The target is a peptidase M15B domain-containing protein from a Gammaproteobacteria bacterium: MSKERVFRSVAESNVIVELHQKLGIPADYAARTGLVQQRTPDDLVDIGVDVFDRPQRLRMEAATAWAGLVEAASLDGVTVQLVSAYRSFEYQVDLIQRKVEAGESIREILTRIAAPGYSEHQGGCAVDVTSPGSDSLTELFEETQAFRWLVASAVDHQFVLSYPRSNPYGVVFEPWHWCYQPIE

The starting binder is a nanobody of 123 residues: QVQLVESGGGLVQAGGSLRLSCAASGRTSDALAIGWFRQAPGKERESVAAIELKRGRTHYADSVKGRFTISRDNSKNTVYLQMNSLKPEDTAVYYCAANTEGGGLNAHWYDYWGQGTQVTVSS

In silico complex, binder last:
């Protein structure tokens, strides 16, 4: 490992530890949840706008796979829409801070929102999705044609459902959250 | 960063109408939707209605469909809840909230909340 890579890795870990302490996130968060620390990618590309007209990005491999997934769904008569994709480390910090300021406990927040450094969205491979006629970020997405299509087909595009019911990560069921898994 | 102030609550007889207002200020460009929620004594907070600020798409809880209308004033940062055909079970504190996450009617995705305005519907 180059000196630059080793130095960057140590600096990121120190920043994460400091911010976790500031936010009240338990020091054993990673061990308790089993969530994987994410790296900020250097190959983000634009993938168009989400359903709120915000520009969104994924890392290059995930963007290619996402485009293929959306096209395949469309050919099967299924519309899969983007709610969000890449979220920076700083975005995740600000999001959690806002919810703490709104009176939510850090324990409750962490059942829905990964701690900074541990969100798959920071890795540039995760999408939150919806479909026509469905609200965004709702368990009711499970009842849609789009969800059934994703269960059957998303793996063909290297996307997996990260947080099924009874997942071991302490995260609520998130039928909208799908993450690209690179081929080894 | 977003401040929300509700107004327009009060006492009204069953069958009557009220219009609630939600004035938004601060960094309102971060908000994706404004919603109305309500909480009656001894009950959990429930969603009422939401409006997406960019496209104007609206969402309603089943209990208020056809009676309540959410709208906004394009010239002001103000969202309205027109409540018609009010029933005693509509009695609650009504909260305005802003969503920065994109989750329509789901209160968990709303980050900014007003202090609430009381609506009381007498029989």
């Amino acid at each position: 490992m180059s000196k630059e890579r080793v130095f960057r890795s140590v600096a990121e870990s120190n920043v994460i530890v400091e911010l976790h302490q500031k936010l009240g996130i338990p020091a054993d968060y990673a061990a308790r949840t089993g969530l994987v620390q994410q790296r900020t990618p250097d190959d983000l590309v634009d993938i168009g706008v989400d359903v709120f007209d915000r520009p969104q990005r994924l890392r290059m491999e995930a963007a290619t796979a996402w485009a293929g997934l959306v096209e395949a769904a469309s050919l099967d008569g299924v519309t899969v829409q983007l709610v969000s994709a890449y979220r920076s480390f700083e975005y995740q910090v600000d999001l959690i801070q806002r919810k703490v300021e709104a009176g939510e406990s850090i324990r409750e927040i962490l059942t829905r929102i990964a701690a900074p450094g541990y969100s798959e969205h920071q890795g540039g491979c995760a999408v939150d999705v919806t479909s026509p006629g469905s609200d965004s970020l709702t368990e009711l997405f499970e009842e849609t044609q789009a969800f059934r299509w994703l269960v059957a087909s998303a793996v063909d595009h290297q996307f997996v459902l990260s947080y099924p019911r009874s997942n071991p990560y302490g995260v609520v069921f998130e039928p909208w959250h799908w993450c690209y898994q690179p081929i080894e | 960063q977003v401040q929300l102030v509700e107004s327009g609550g009060g006492l009204v007889q069953a069958g009557g109408s009220l219009r609630l207002s939600c004035a938004a200020s601060g960094r309102t460009s971060d908000a994706l939707a404004i919603g109305w929620f309500r909480q009656a004594p001894g009950k959990e907070r429930e969603s009422v209605a939401a409006i997406e600020l960019k496209r104007g798409r609206t969402h309603y809880a089943d209990s208020v469909k056809g009676r309540f209308t959410i709208s906004r004033d394009n010239s002001k940062n103000t969202v309205y809840l027109q409540m018609n055909s009010l029933k005693p079970e509509d009695t609650a504190v009504y909260y305005c909230a802003a969503n920065t996450e994109g989750g329509g009617l789901n209160a968990h995705w709303y980050d900014y909340w007003g202090q609430g305005t009381q609506v009381t519907v007498s029989s």

The site on the target combines helical residues (Tyr91, Leu95, Arg98, Lys99, Arg112), a patch from Val51 to Arg54, and a loop from Ser134 to Leu137. Numbering runs sequentially along each chain, not by an antibody scheme. All structures and binding changes here are computed, not measured. Every mutation is in the binder, and each mutant is built on and compared with the baseline, the best design so far.

## Positions 34 and 101

What does Ile34Met+Glu101Gln do? Ile34 has no steady target contact, while Glu101 in CDR3 forms salt bridges with the target's Arg87 and Arg98, hydrogen-bonds to Tyr91 and packs against Leu95.

Predicted affinity is about the same, so the baseline stays. Met34 also lacks steady contact, and Gln101 keeps only the Leu95 packing. A new backbone hydrogen bond from the binder's Gly104 to the target's Asp135 may offset the losses.

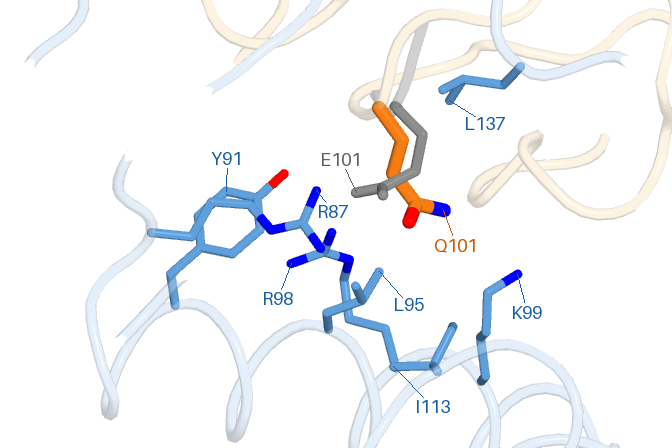
Glu101Gln near the target's Arg87, Tyr91, Leu95 and Arg98, with the old side chain gray, the new one orange and target residues blue. Dashes in these pictures mark polar contacts in a single prediction; only those that persist from model to model count as bonds in the text.

## Positions 100 and 101

What if the mutant is Thr100Leu+Glu101Gln? Both CDR3 residues engage the target's Arg98, Thr100 by a hydrogen bond and Glu101 by a salt bridge.

Predicted affinity is lower. Leu100 only grazes the target's Arg54 and Tyr91, Gln101 keeps just Leu95, and the binder's Asp111 loses its salt bridge to the target's Lys99. Removing two polar links to Arg98 at once may be too costly.

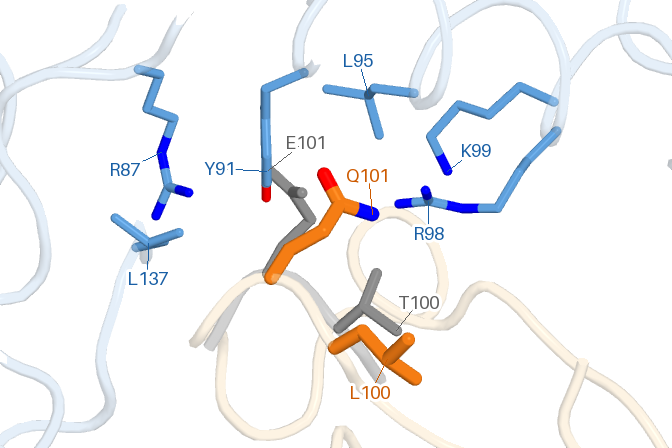
Thr100Leu+Glu101Gln with the target's Tyr91, Leu95, Arg98 and Lys99.

## Positions 55 and 101

How does Arg55Lys+Glu101Gln fare? Arg55 in CDR2 brushes the target's Val51 and Asp53, and Glu101 bridges to its Arg87 and Arg98.

There is little change in predicted affinity, and neither mutation is kept. Lys55 hydrogen-bonds to the target's Val51 backbone, and the binder's Tyr112 to Arg98. These gains may balance the salt bridges lost by Glu101 and, with the target's Lys99, by Asp111.

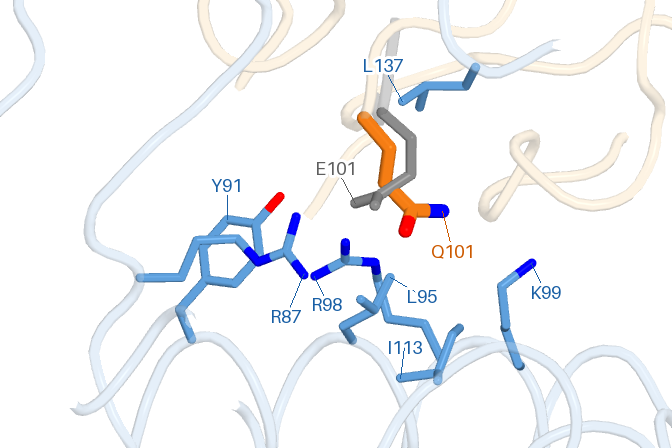
Glu101Gln beside the target's Arg87, Tyr91, Leu95 and Arg98.

## Positions 59, 102 and 103

What comes of His59Asp+Gly102His+Gly103His? His59 in CDR2 hydrogen-bonds to the target's Asp135. In CDR3, the Gly102 backbone bonds to the target's Ser136, and Gly103 lies lightly against Ser136 and Leu137.

Predicted affinity is far lower, and the complex cannot be modelled reliably. Asp59 could repel Asp135, or the histidines could crowd a turn that needs glycine's flexibility.

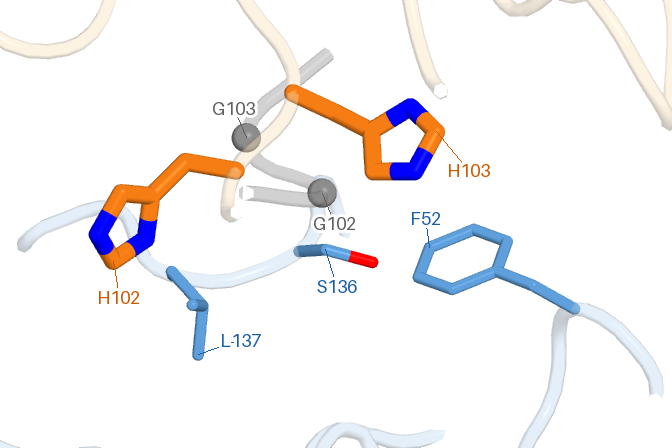
Gly102His+Gly103His by the target's Phe52, Ser136 and Leu137.

## Position 100

What does Thr100Leu do alone? The threonine hydrogen-bonds to the target's Arg98.

Predicted affinity is much higher, and this mutant becomes the baseline. Leu100 packs against Arg98, whose long side chain offers a nonpolar surface as well as a charge. The binder's Lys54 and His59 also gain packing on the target's Phe52 and Asp135, respectively, although its Glu52 comes near the like-charged Asp135. Given the earlier double mutant, leucine's benefit seems to depend on keeping Glu101.

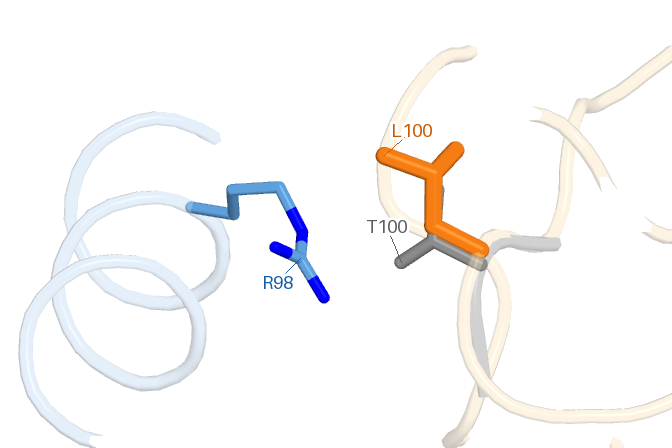
Thr100Leu against the target's Arg98.

## Serine at position 100

How does Leu100Ser compare? The leucine rests against the target's Arg98.

This mutant has much lower predicted affinity. Ser100 hydrogen-bonds to Arg98, as threonine did, while the binder's Lys54, Glu101 and Leu105 each lose a contact. Nonpolar packing appears to be worth more here than a hydroxyl's hydrogen bond.

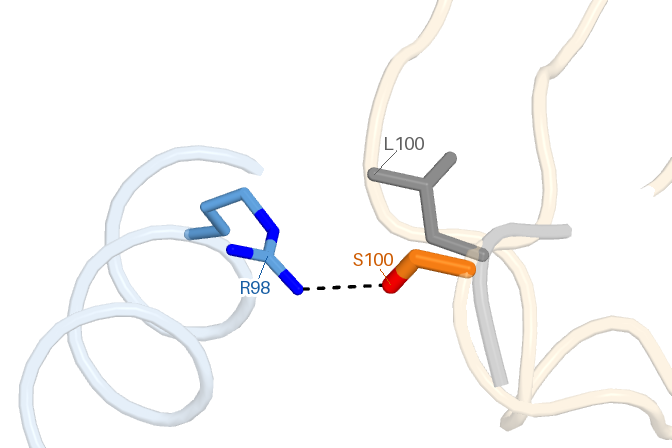
Leu100Ser next to the target's Arg98.

## Position 111

What happens with Asp111Asn? This CDR3 aspartate packs against the target's Arg98 and Lys99 and forms salt bridges with both.

Predicted affinity is far lower, with no dependable bound structure. Asparagine is nearly the same size but neutral, so the negative charge is probably what matters.

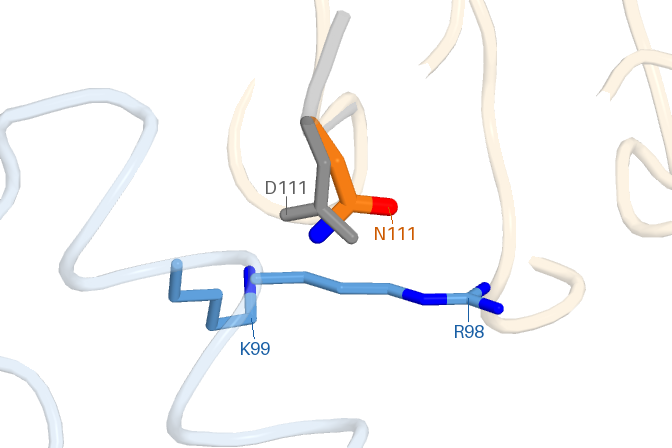
Asp111Asn facing the target's Arg98 and Lys99.

## Positions 55 and 109

Where does Arg55Lys+Trp109Ala lead? Arg55 now bonds to the backbone of the target's Asp50 and Val51, packs on Val51 and forms a salt bridge with Asp53. Trp109 in CDR3 lies against the target's Ile113 and Leu137 and bonds to the Leu137 backbone.

Predicted affinity is higher, and both mutations join the baseline. Lys55 keeps the salt bridge, while Ala109 only skims the target's Lys99. The binder's Glu101 trades the target's Tyr91 for a salt bridge with Lys99, and Gly103 gains a backbone bond to the target's Ser136. CDR3 may settle differently without the bulky ring, but neither mutation is tested alone.

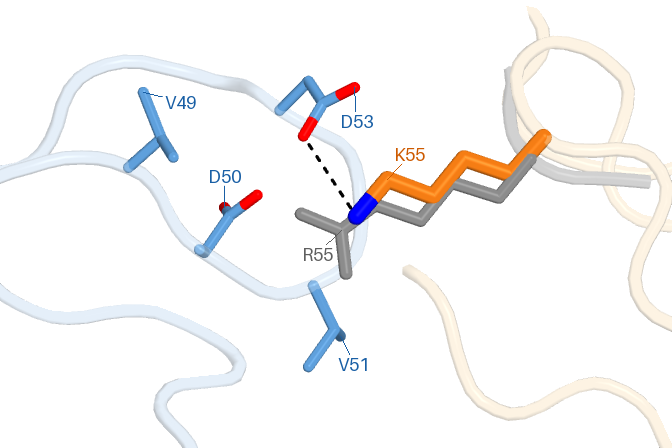
Arg55Lys beside the target's Asp50, Val51 and Asp53.

## Positions 102, 105 and 108

What is the effect of Gly102Ser+Leu105Ile+His108Glu in CDR3? Gly102 brushes the target's Phe52, Ser136 and Leu137. The backbones of Leu105 and His108 bond to the target's Asp135 and Lys99, respectively, and His108 packs on Arg112.

Predicted affinity is much lower, and the binder's placement becomes uncertain. Glu108 might be repelled by the target's nearby Glu104, or the other mutations might distort the loop.

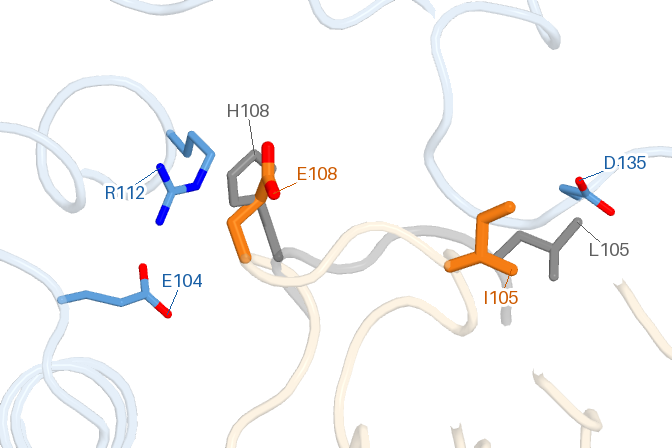
Leu105Ile+His108Glu with the target's Glu104, Arg112 and Asp135.

## Positions 59, 104 and 105

How about His59Trp+Gly104Arg+Leu105Ile? All three old residues meet the target's Asp135, His59 by packing and the other two through backbone hydrogen bonds.

The result is lower predicted affinity. Both backbone bonds survive, Arg104 adds a salt bridge to Asp135, and Ile105 packs against it. However, Trp59 has no steady contact and the binder's Gly103 loses its bond to the target's Ser136. The contacts alone do not clearly explain the drop.

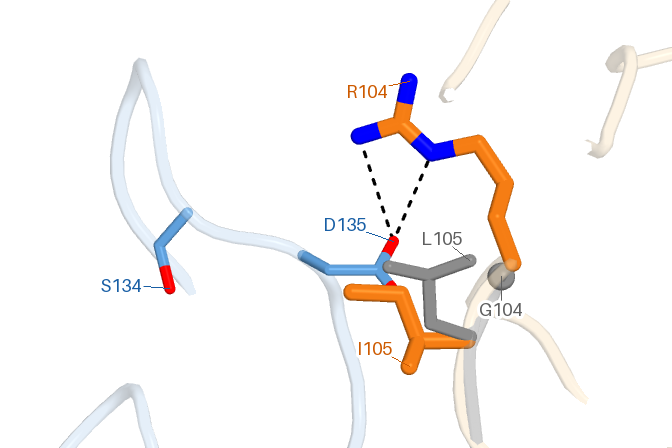
Gly104Arg+Leu105Ile at the target's Ser134 and Asp135.

## Positions 31, 99 and 110

What follows from Ala31Thr+Asn99Ser+Tyr110His? Ala31 in CDR1 and Asn99 in CDR3 have no steady target contact, and Tyr110 just reaches the target's Lys99.

Predicted affinity is higher, so all three are carried forward. The His110 backbone bonds to the target's Lys99, while Thr31 and Ser99 still lack steady contacts. The new bond may help, as may a change in loop shape, but no single mutation can be credited.

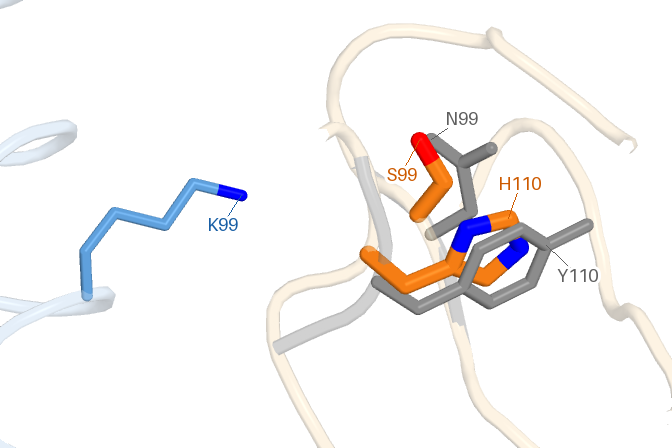
Asn99Ser+Tyr110His near the target's Lys99.

## Methionine at position 100

What does Leu100Met change? Leu100 still packs against the target's Arg98.

Predicted affinity is essentially unchanged, and leucine stays. Met100 makes the same contact, suggesting that either flexible nonpolar side chain suits this spot.

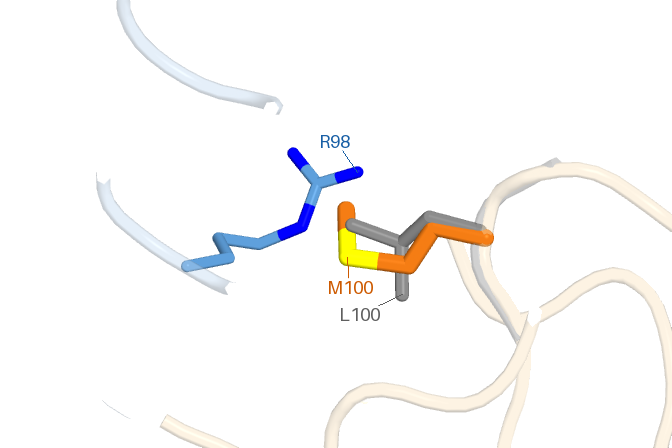
Leu100Met alongside the target's Arg98.

## Position 55

What about Lys55Gly? The lysine forms a salt bridge with the target's Asp53.

Predicted affinity holds roughly level, so the baseline is unchanged. Gly55 makes no steady contact, and the binder's Lys54 shifts from the target's Asp53 to Phe52. The salt bridge seems to contribute little overall.

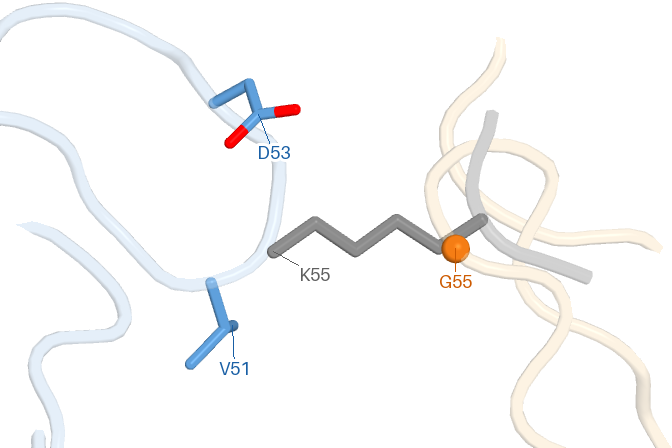
Lys55Gly by the target's Val51 and Asp53.

## Positions 106 and 110

How does Asn106Asp+His110Tyr turn out? In CDR3, Asn106 hydrogen-bonds to the target's Leu137 backbone, and the His110 backbone bonds to its Lys99.

Predicted affinity is far lower. Tyr110 keeps the backbone bond, but Asp106 hardly reaches Leu137, and the binder's Gly104 loses its bond to the target's Asp135. Position 106 is the likelier cause, though not isolated: aspartate lacks asparagine's hydrogen-bond donor and brings negative charge to an acidic loop.

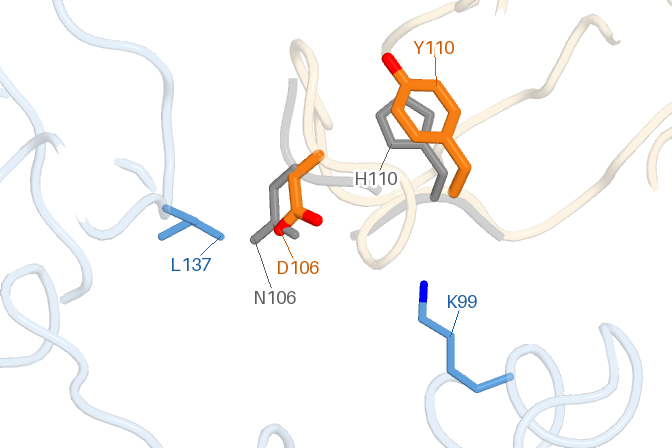
Asn106Asp+His110Tyr with the target's Lys99 and Leu137.

## Positions 57, 100 and 106

What does Arg57Lys+Leu100Tyr+Asn106Leu bring? Arg57 in CDR2 grazes the target's Val51, Leu100 packs on its Arg98, and Asn106 bonds to its Leu137 backbone.

Much lower predicted affinity results, with no trustworthy model of the complex. Tyrosine may be too bulky at position 100, and Leu106 cannot make the side-chain hydrogen bond. Either could be responsible.

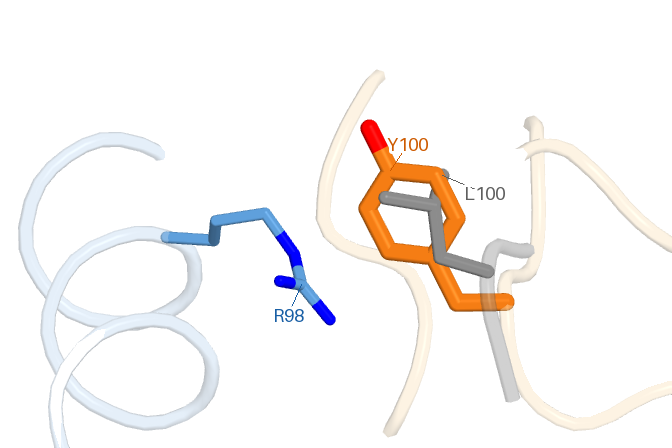
Leu100Tyr near the target's Arg98, with the mutant laid onto the baseline's pose.

## Positions 105 and 108

What happens in Leu105Lys+His108Asp? The Leu105 backbone bonds to the target's Asp135. His108 bonds through its backbone to the target's Lys99, and both packs against and hydrogen-bonds to Arg112.

Predicted affinity is again far lower, and no binding arrangement emerges clearly. The new charges look complementary to Asp135 and Arg112, but Asp108 gives up the ring and may be repelled by the target's Glu104. Both mutants with an acid at 108 also alter 105, so the cause remains open.

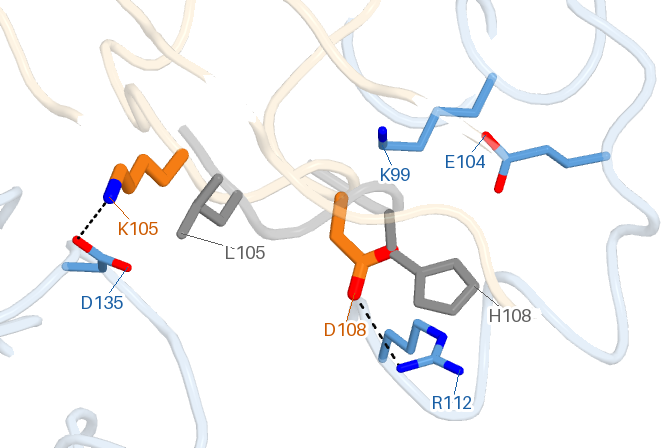
Leu105Lys+His108Asp among the target's Lys99, Glu104, Arg112 and Asp135.

## Position 104

What does Gly104His do? The glycine's backbone hydrogen-bonds to the target's Asp135.

Predicted affinity is much lower. His104 packs on the target's Phe52, but the backbone bond is gone. Arginine kept that bond in an earlier triple mutant that also lost ground, so glycine may matter for the loop's shape as well.

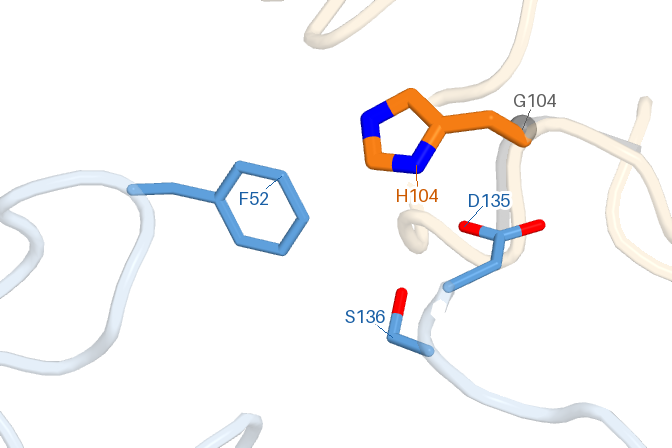
Gly104His with the target's Phe52, Asp135 and Ser136.

## The overall best

The best design carries Ala31Thr+Arg55Lys+Asn99Ser+Thr100Leu+Trp109Ala+Tyr110His. Its interface is modelled with confidence, and its predicted affinity is far higher than the starting binder's.

Its sequence is: QVQLVESGGGLVQAGGSLRLSCAASGRTSDTLAIGWFRQAPGKERESVAAIELKKGRTHYADSVKGRFTISRDNSKNTVYLQMNSLKPEDTAVYYCAASLEGGGLNAHAHDYWGQGTQVTVSS

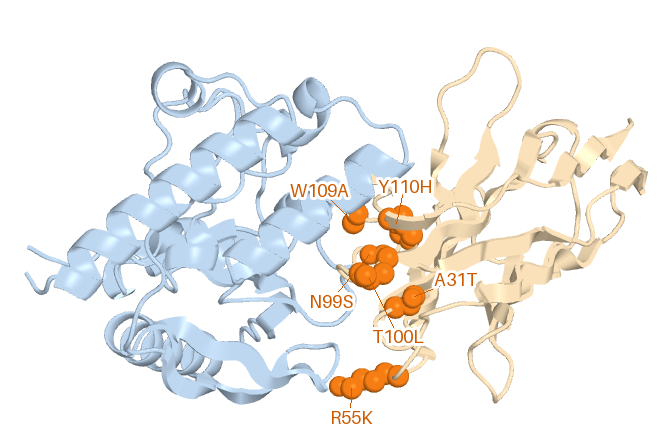
The final complex, with the target pale blue, the binder pale orange and side chains that differ from the start as orange spheres.

## What this target wants

The predictions favor a CDR3 that meets the target's Arg98 and Lys99 with both charge and nonpolar packing. That means aspartate at binder position 111 and leucine or methionine at 100, with Glu101 kept alongside. Asn at 111 and Ser or Thr at 100 are disfavored.

At the target's Asp135 to Leu137 loop, they favor glycine at binder position 104, backbone hydrogen bonds from 104 and 105, and probably the amide of Asn106. The binder's His108 and the backbone at 110 complete the contacts with the target's Arg112 and Lys99. Leu32, Glu52 and Lys54 cover the target's Phe52 to Arg54 patch but are never varied. The binder's Lys55 and a large ring at 109 appear dispensable.

Bulk at binder position 104 is best avoided. On weaker evidence from combined mutations, so are side chains at 102 and 103, tyrosine at 100, and acids at 59, 106 or 108.